# A minibinder against a spider zinc finger protein

The target was the endothelial zinc finger protein induced by tumor necrosis factor alpha, from Araneus ventricosus.

Target sequence: MHTKEKPYACDICSKAFAQRSNMERHLRTHTKEKPYACDICSKAFSQRNSMEKHLRTHTKEKPYVCDICSKAFSQRHHIMTHLRTHTKEKPYECDICSKAFTQRSNMERHLRTHTKEKPYACDI

Starting minibinder sequence: SFMADAIDFVVEETETRQERLLIMRYAMRQMIREEGTLRRRQYERLMRDFMRDLRRVIRRARSKRALRRGLQRLQRKYLRRIRRLLAQ

Here is the predicted structure of the unmutated complex.
Amino acid sequence: MHTKEKPYACDICSKAFAQRSNMERHLRTHTKEKPYACDICSKAFSQRNSMEKHLRTHTKEKPYVCDICSKAFSQRHHIMTHLRTHTKEKPYECDICSKAFTQRSNMERHLRTHTKEKPYACDI
Amino acid sequence: SFMADAIDFVVEETETRQERLLIMRYAMRQMIREEGTLRRRQYERLMRDFMRDLRRVIRRARSKRALRRGLQRLQRKYLRRIRRLLAQ
């Protein structure tokens, strides 16, 4: 939520600011030093090649990890077949992140955290 | 590529919109990983745009052939976008 006292909200986290210039300066902190994140373990790197070298340290036996339940699979068809099992449990999925919900109302409430006034929670 | 296998799987093995969305979202993540690493804001914007376009393709396709062609068009569009972003 942002109010008339702090109308300028960060698109990436929940912080709000009274002045647009302060919000814009704050935004630069989200990408400034380590813009490259590993999507397997969440380590971040200042250079793309360092992040790519890091990715090679992850196991190659089961490279396909489900982002819903963390099960890992060695074959493409196995992860795709597995993903189908999640549609019965949580049919309402967020387009922006991996979160899924059993009820549409919960998903719709969650989507409001991704509006252009409040995109992602700051979890970088 | 993972995306090519996912398109085949979605067209031939799935029946529901939810299955198709979930598999294709995963496949887009894999395609990005295969090409390189995007900045976080680029990744988020790309995924949002891709999922919007994907929903449109799935909604409008009236046959397996139309679905396949629509998904292959998305694959080409977003592969070019990923490569352009990585070249910056």
């Amino acid at each position: 939520m942002h109010t008339k006292e702090k109308p300028y909200a960060c698109d990436i986290c929940s912080k709000a600011f009274a002045q647009r210039s302060n919000m814009e300066r704050h935004l630069r902190t989200h990408t400034k030093e380590k813009p490259y994140a590993c999507d397997i373990c969440s380590k971040a790197f200042s250079q793309r090649n360092s992040m790519e070298k890091h990715l090679r340290t992850h196991t190659k036996e089961k490279p396909y990890v489900c982002d819903i339940c963390s099960k890992a699979f060695s074959q493409r068809h196995h992860i795709m077949t597995h993903l189908r099992t999640h549609t019965k449990e949580k049919p309402y999925e967020c387009d922006i992140c991996s979160k899924a919900f059993t009820q549409r109302s919960n998903m719709e409430r969650h989507l409001r955290t991704h509006t252009k006034e409040k995109p992602y929670a700051c979890d970088i | 590529s993972f995306m090519a296998d996912a398109i085949d799987f979605v067209v031939e093995e799935t029946e529901t919109r939810q299955e198709r969305l979930l598999i294709m979202r995963y496949a887009m993540r894999q395609m990005i990983r295969e090409e390189g690493t995007l900045r976080r804001r680029q990744y988020e914007r790309l995924m949002r745009d891709f999922m919007r376009d994907l929903r449109r393709v799935i909604r409008r396709a009236r046959s397996k052939r139309a679905l396949r062609r629509g998904l292959q068009r998305l694959q080409r569009k977003y592969l070019r976008r990923i490569r352009r972003l990585l070249a910056q």

All structures and outcomes described here were predicted by computation, and none has been tested experimentally.

## Helices 1 and 2, with neighbours on helix 3

The first candidate, E13D+E19R, was predicted to be a setback. On binder helix 2, E19 had rested against target R84 and formed a salt bridge with it, while E13 on helix 1 only grazed that arginine. The variant could not be placed reliably on the target. Losing the acidic partner of R84 was a plausible cause, although the substitutions were not tested separately. The starting design remained the running best.

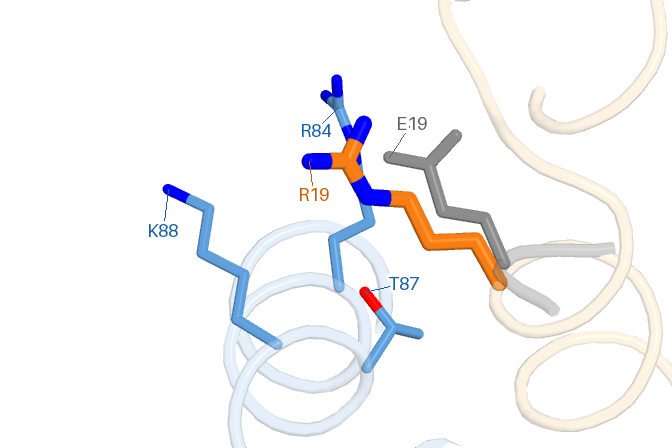
E19R is shown with the variant laid onto the earlier design's pose, the old side chain in gray, the new one in orange and target R84, T87 and K88 in blue. Here and below, any dashes link polar atoms that lie close in one sampled model; the text goes by what most predictions agree on, which may be fewer bonds.

The R33K+R55E variant seemed, in the prediction, to bind about as strongly as the running best. The binder shifted, and its residue 33 on helix 2 exchanged packing against target I40 for packing against I124. On helix 3, binder R55 had brushed target D95, whereas E55 found no lasting partner. Neither substitution was kept.

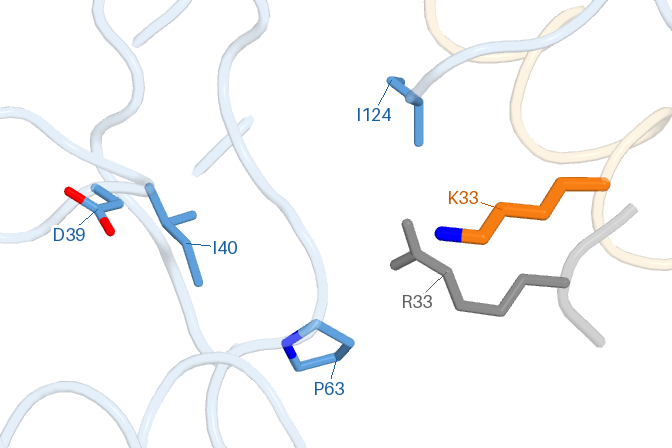
R33K is shown with target D39, I40, P63 and I124.

In this binder, F2Y+F9S reduced predicted binding and was set aside. Both phenylalanines belonged to helix 1, where F2 lay against target Y64, R76, I79 and M80, and F9 against target H77, M80 and R84. The variant had no dependable bound arrangement. An added hydroxyl at one site and a missing ring at the other may have suited the nonpolar surface around M80 poorly, though their separate effects were unknown.

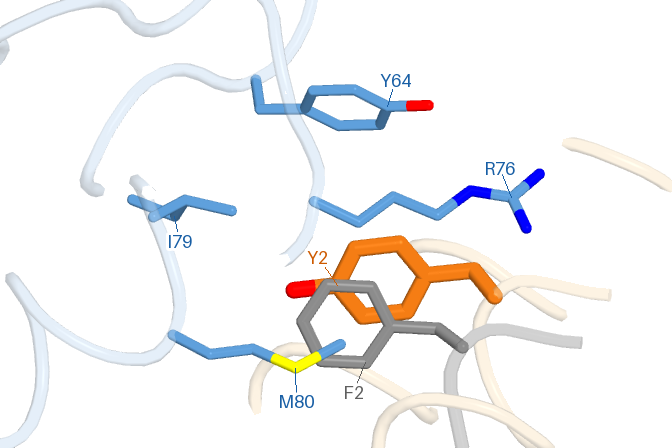
F2Y is shown with target Y64, R76, I79 and M80.

With I23F+R41E, predicted binding weakened, and the running best stood. Binder I23, on helix 2, had nestled against target M80 and L83, while R41 on helix 3 had no regular partner. The variant's position on the target was uncertain. A phenyl ring may have been too bulky for the isoleucine's space, but the charge reversal could also have contributed.

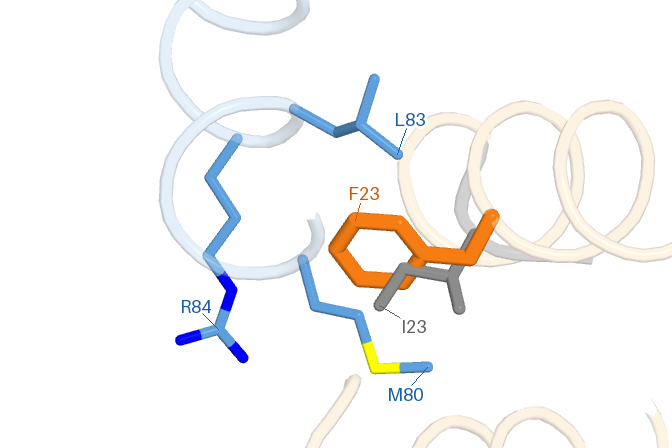
I23F is shown with target M80, L83 and R84.

Y26I+R40W rendered the modelled binder far less sticky toward the target and was discarded. On binder helix 2, Y26 had hydrogen-bonded to the backbone of target V65 and pressed against V65, I79 and L83. Binder R40, on helix 3, had only skimmed target T31, K34, P35 and A37. No trustworthy complex emerged for the variant. Isoleucine has neither the ring nor the hydroxyl of tyrosine, which made position 26 the likelier source of the loss.

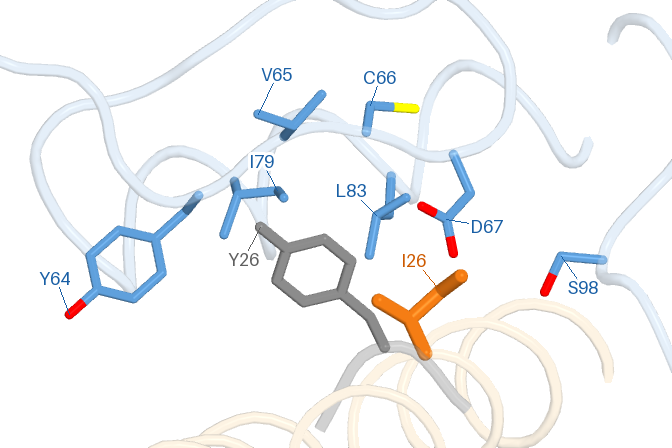
Y26I is shown with target Y64, V65, C66, D67, I79, L83 and S98.

Computed against the running best, Y26I+R48L was strongly negative for binding and was also dropped. Binder R48, on helix 3, had made no consistent target contact, and again the variant could not be positioned with confidence. Large losses in both candidates containing Y26I pointed toward the missing tyrosine and revealed little about R48L itself.

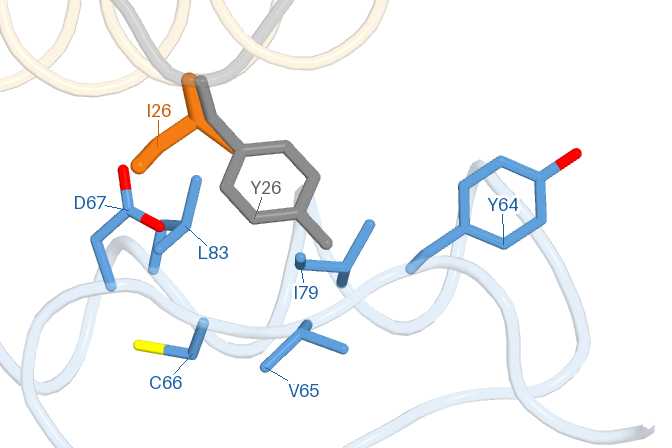
Y26I is shown with target Y64, V65, C66, D67, I79 and L83.

## The target from R84 to the loop around I96

E44A was likely a wash for predicted binding. On binder helix 3, E44 had lacked a stable partner, and A44 made only glancing contact with target I96. The binder moved, bringing its R25 against target E93 and its M47 against I96. These added contacts brought no clear advantage, and the substitution was not retained.

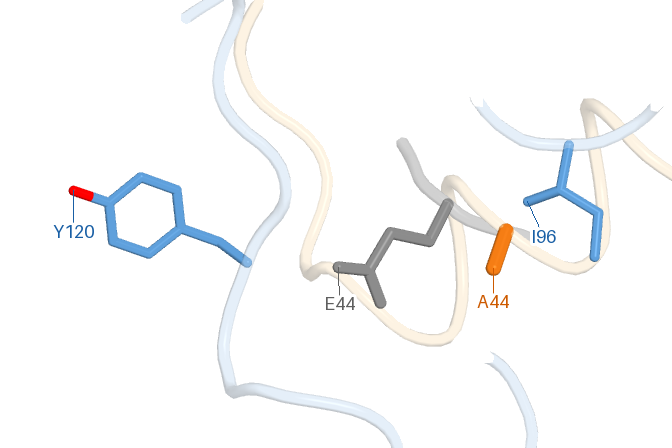
E44A is shown with target I96 and Y120.

The E19D+R48M variant appeared to bind about as strongly as the running best in the model. The shorter binder D19 still lay against target R84, but traded the salt bridge for a hydrogen bond to target T87, while binder M48 reached target I96. As the binder shifted, its E13 gained a hydrogen bond to target H77 and a backbone hydrogen bond with R84, and its R29 bonded to target S98. Binder F9 lost its contact with R84. Gains and losses may have cancelled, and the starting design stayed in place.

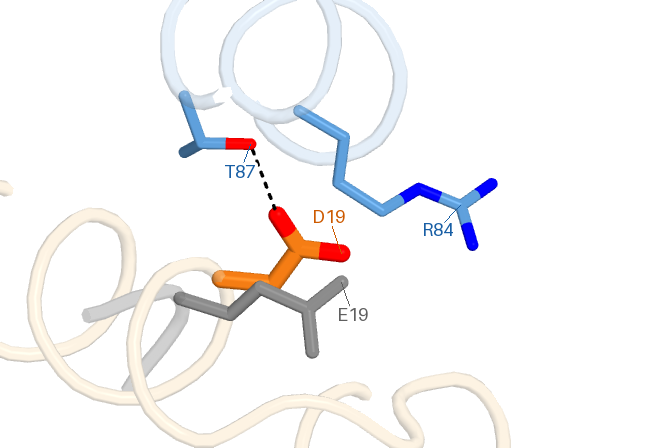
E19D is shown with target R84 and T87.

L22A+R25K boosted predicted binding. Both positions lay on binder helix 2. Where R25 had held no persistent contact, K25 formed a salt bridge with target E93 and hydrogen bonds to the backbone of target C94 and C97. Binder L22 had lightly touched target I68, L83, H86 and T87, and A22 remained marginal, near L83, T87 and E93. The binder also resettled, with its E44 against target I96.

Lysine's compact charged tip plausibly fitted among the loop's backbone oxygens better than arginine's broad one, while alanine may have made room for the movement. Neither substitution was isolated, and the pair was carried forward as the new running best.

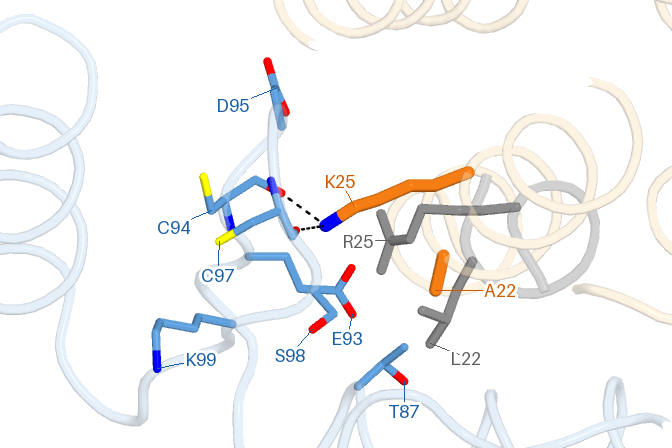
L22A+R25K is shown with target T87, E93, C94, D95, C97, S98 and K99.

## Helix 2 against target M80, L83 and R84

With I23V, predicted binding held steady. Binder residue 23 leaned on target M80 both before and after the substitution, so isoleucine's extra carbon seemed dispensable. Together with the earlier candidate containing I23F, this suggested a site suited to a modest aliphatic side chain. The running best kept I23.

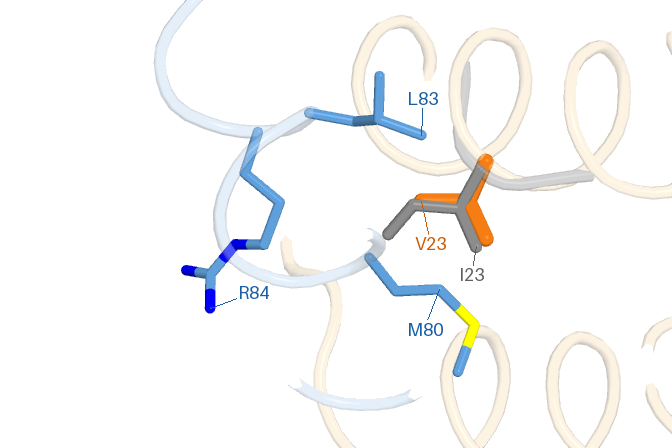
I23V is shown with target M80, L83 and R84.

Y26V made the binder far less sticky in the prediction and was rejected. In the running best, binder Y26 still joined a hydrogen bond to the target V65 backbone with packing against V65, I79 and L83. With valine, no convincing placement was found. This single substitution established the tyrosine's importance in the model, though it did not distinguish the value of the ring from that of the hydroxyl.

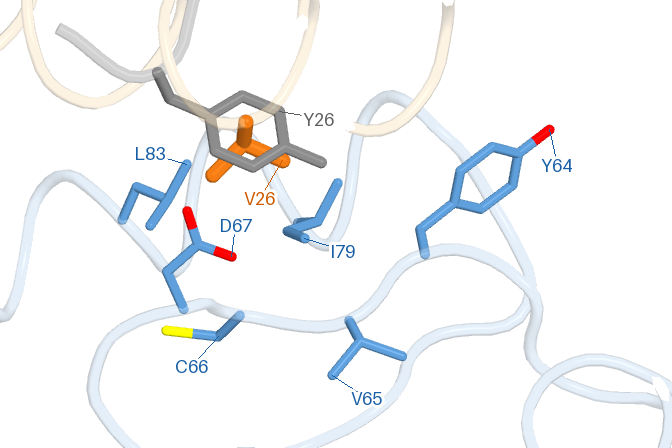
Y26V is shown with target Y64, V65, C66, D67, I79 and L83.

Compared with the running best, E19L gave a strongly negative computed outcome and was not kept. Binder E19 had both packed against target R84 and paired with its charge, whereas the leucine variant had no well-defined place on the target. A hydrocarbon of similar size was apparently a poor replacement. Since aspartate had been tolerated without the salt bridge, the likely need was for an acidic or polar partner near target R84 and T87.

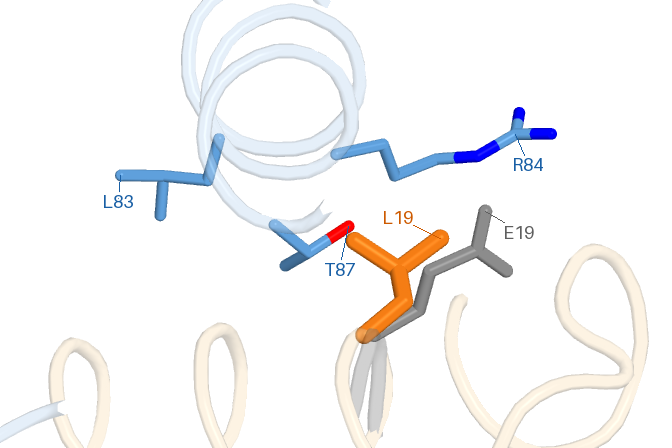
E19L is shown with target R84, T87 and L83, the variant laid onto the earlier design's pose.

## The flanking helices and the start of helix 2

E44S was expected to be a wash. On binder helix 3, serine preserved the glutamate's contact with target I96 and added a hydrogen bond to target E117. The bond brought no evident benefit, perhaps because it merely replaced bonds to water. The running best retained E44.

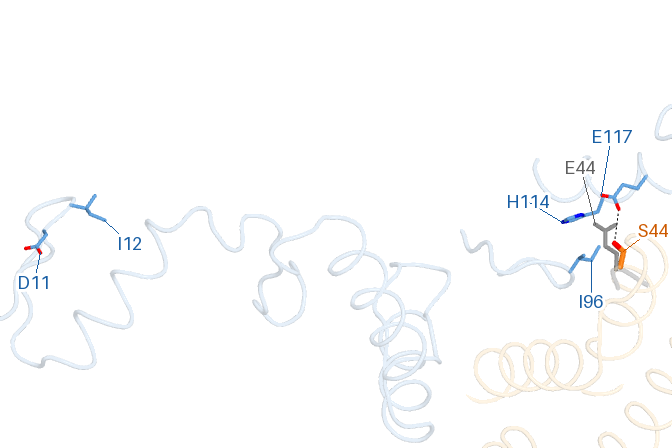
E44S is shown with target D11, I12, I96, H114 and E117.

The F9V+R29K variant was predicted to bind less strongly than the running best and was passed over. Binder F9 had by then spanned target H77, M80, T81 and R84, but V9 reached only M80. On helix 2, binder K29 maintained the arginine's salt bridge with target D67 and added a hydrogen bond to target S98. New packing of binder A6 against M80, and of binder T14 and I23 against R84, did not compensate. Loss of the broad aromatic surface was the likelier explanation, consistent with F2Y+F9S, although position 9 was never changed alone.

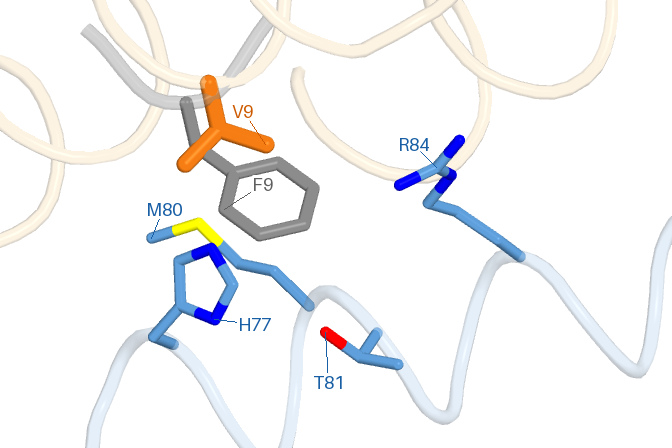
F9V is shown with target H77, M80, T81 and R84.

In this binder, R48L boosted computed binding and joined the running best. Residue 48 on binder helix 3 lay against target I96 as either arginine or leucine, so the contacts alone did not explain the gain. An uncharged hydrocarbon may simply have been a better neighbour for isoleucine. The same substitution had earlier accompanied a large loss, but in a design that lacked both Y26 and L22A+R25K.

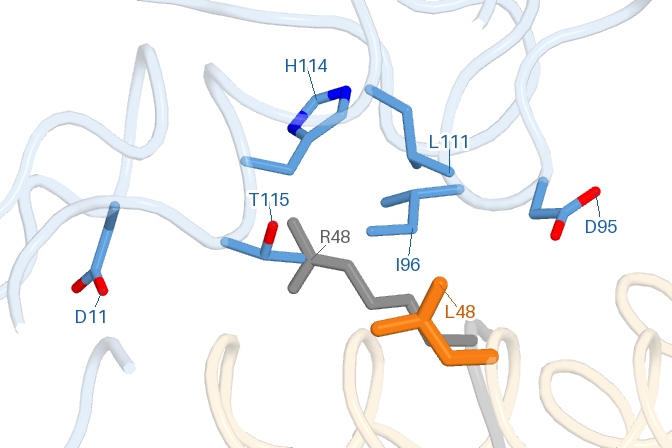
R48L is shown with target D11, D95, I96, L111, H114 and T115.

With Q18F+E19D, predicted binding improved, and both substitutions were kept. At the start of binder helix 2, Q18 had rested on target T87, whereas F18 lay against target P91 and Y92, whose rings offered a natural surface for an aromatic side chain. Binder D19 stayed against target R84 and again exchanged the salt bridge for a hydrogen bond to T87. Elsewhere, binder K25 gained packing against target E93, and binder E13 lost packing against target H77. The earlier flat result with E19D+R48M hinted at a role for F18, but the background had changed, so the credit belonged to the pair.

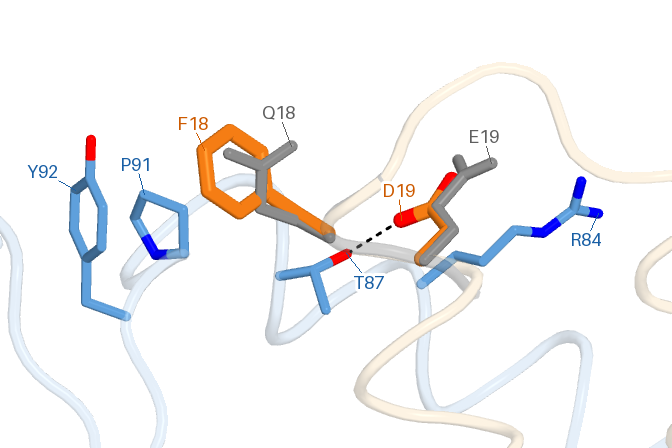
Q18F+E19D is shown with target R84, T87, P91 and Y92.

## The interface as a whole

The overall best design carried Q18F+E19D+L22A+R25K+R48L. It was predicted to bind far better than the starting design, and its interface was modelled with confidence.

Final sequence: SFMADAIDFVVEETETRFDRLAIMKYAMRQMIREEGTLRRRQYERLMLDFMRDLRRVIRRARSKRALRRGLQRLQRKYLRRIRRLLAQ

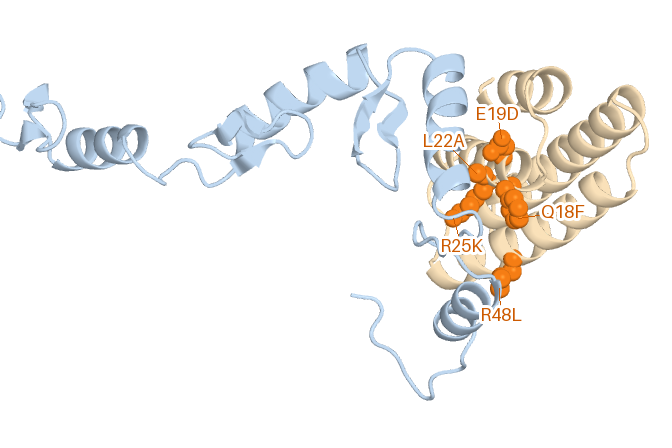
The whole final complex is shown with the target in pale blue, the binder in pale orange and the side chains that differ from the start as orange spheres.

The predictions favored a binder that covered the target's nonpolar surface around I79, M80 and L83. Tyrosine at binder position 26 had the clearest support, combining packing with a hydrogen bond to the target V65 backbone. Phenylalanines at binder positions 2 and 9 were favored on the evidence of paired substitutions, and position 23 accepted isoleucine or valine. Beside this patch, binder position 19 was best served by glutamate or aspartate facing target R84 and T87. Salt bridges from binder D5 to target R76 and from binder R29 to target D67 were present in both the starting and final designs, though their worth was not isolated.

The predicted gains gathered along the target loop from P91 to C97. There the favored binder had lysine at 25 together with alanine at 22, phenylalanine at 18 together with aspartate at 19, and leucine at 48, which in the final complex touched target I96 and L111.

The predictions argued against aliphatic replacements for binder Y26 and against leucine at 19. Less directly, they disfavored arginine at 19, small side chains at 9 and a bulky ring at 23. Extra contacts alone, such as those that followed substitutions at binder position 44, were not enough to strengthen predicted binding.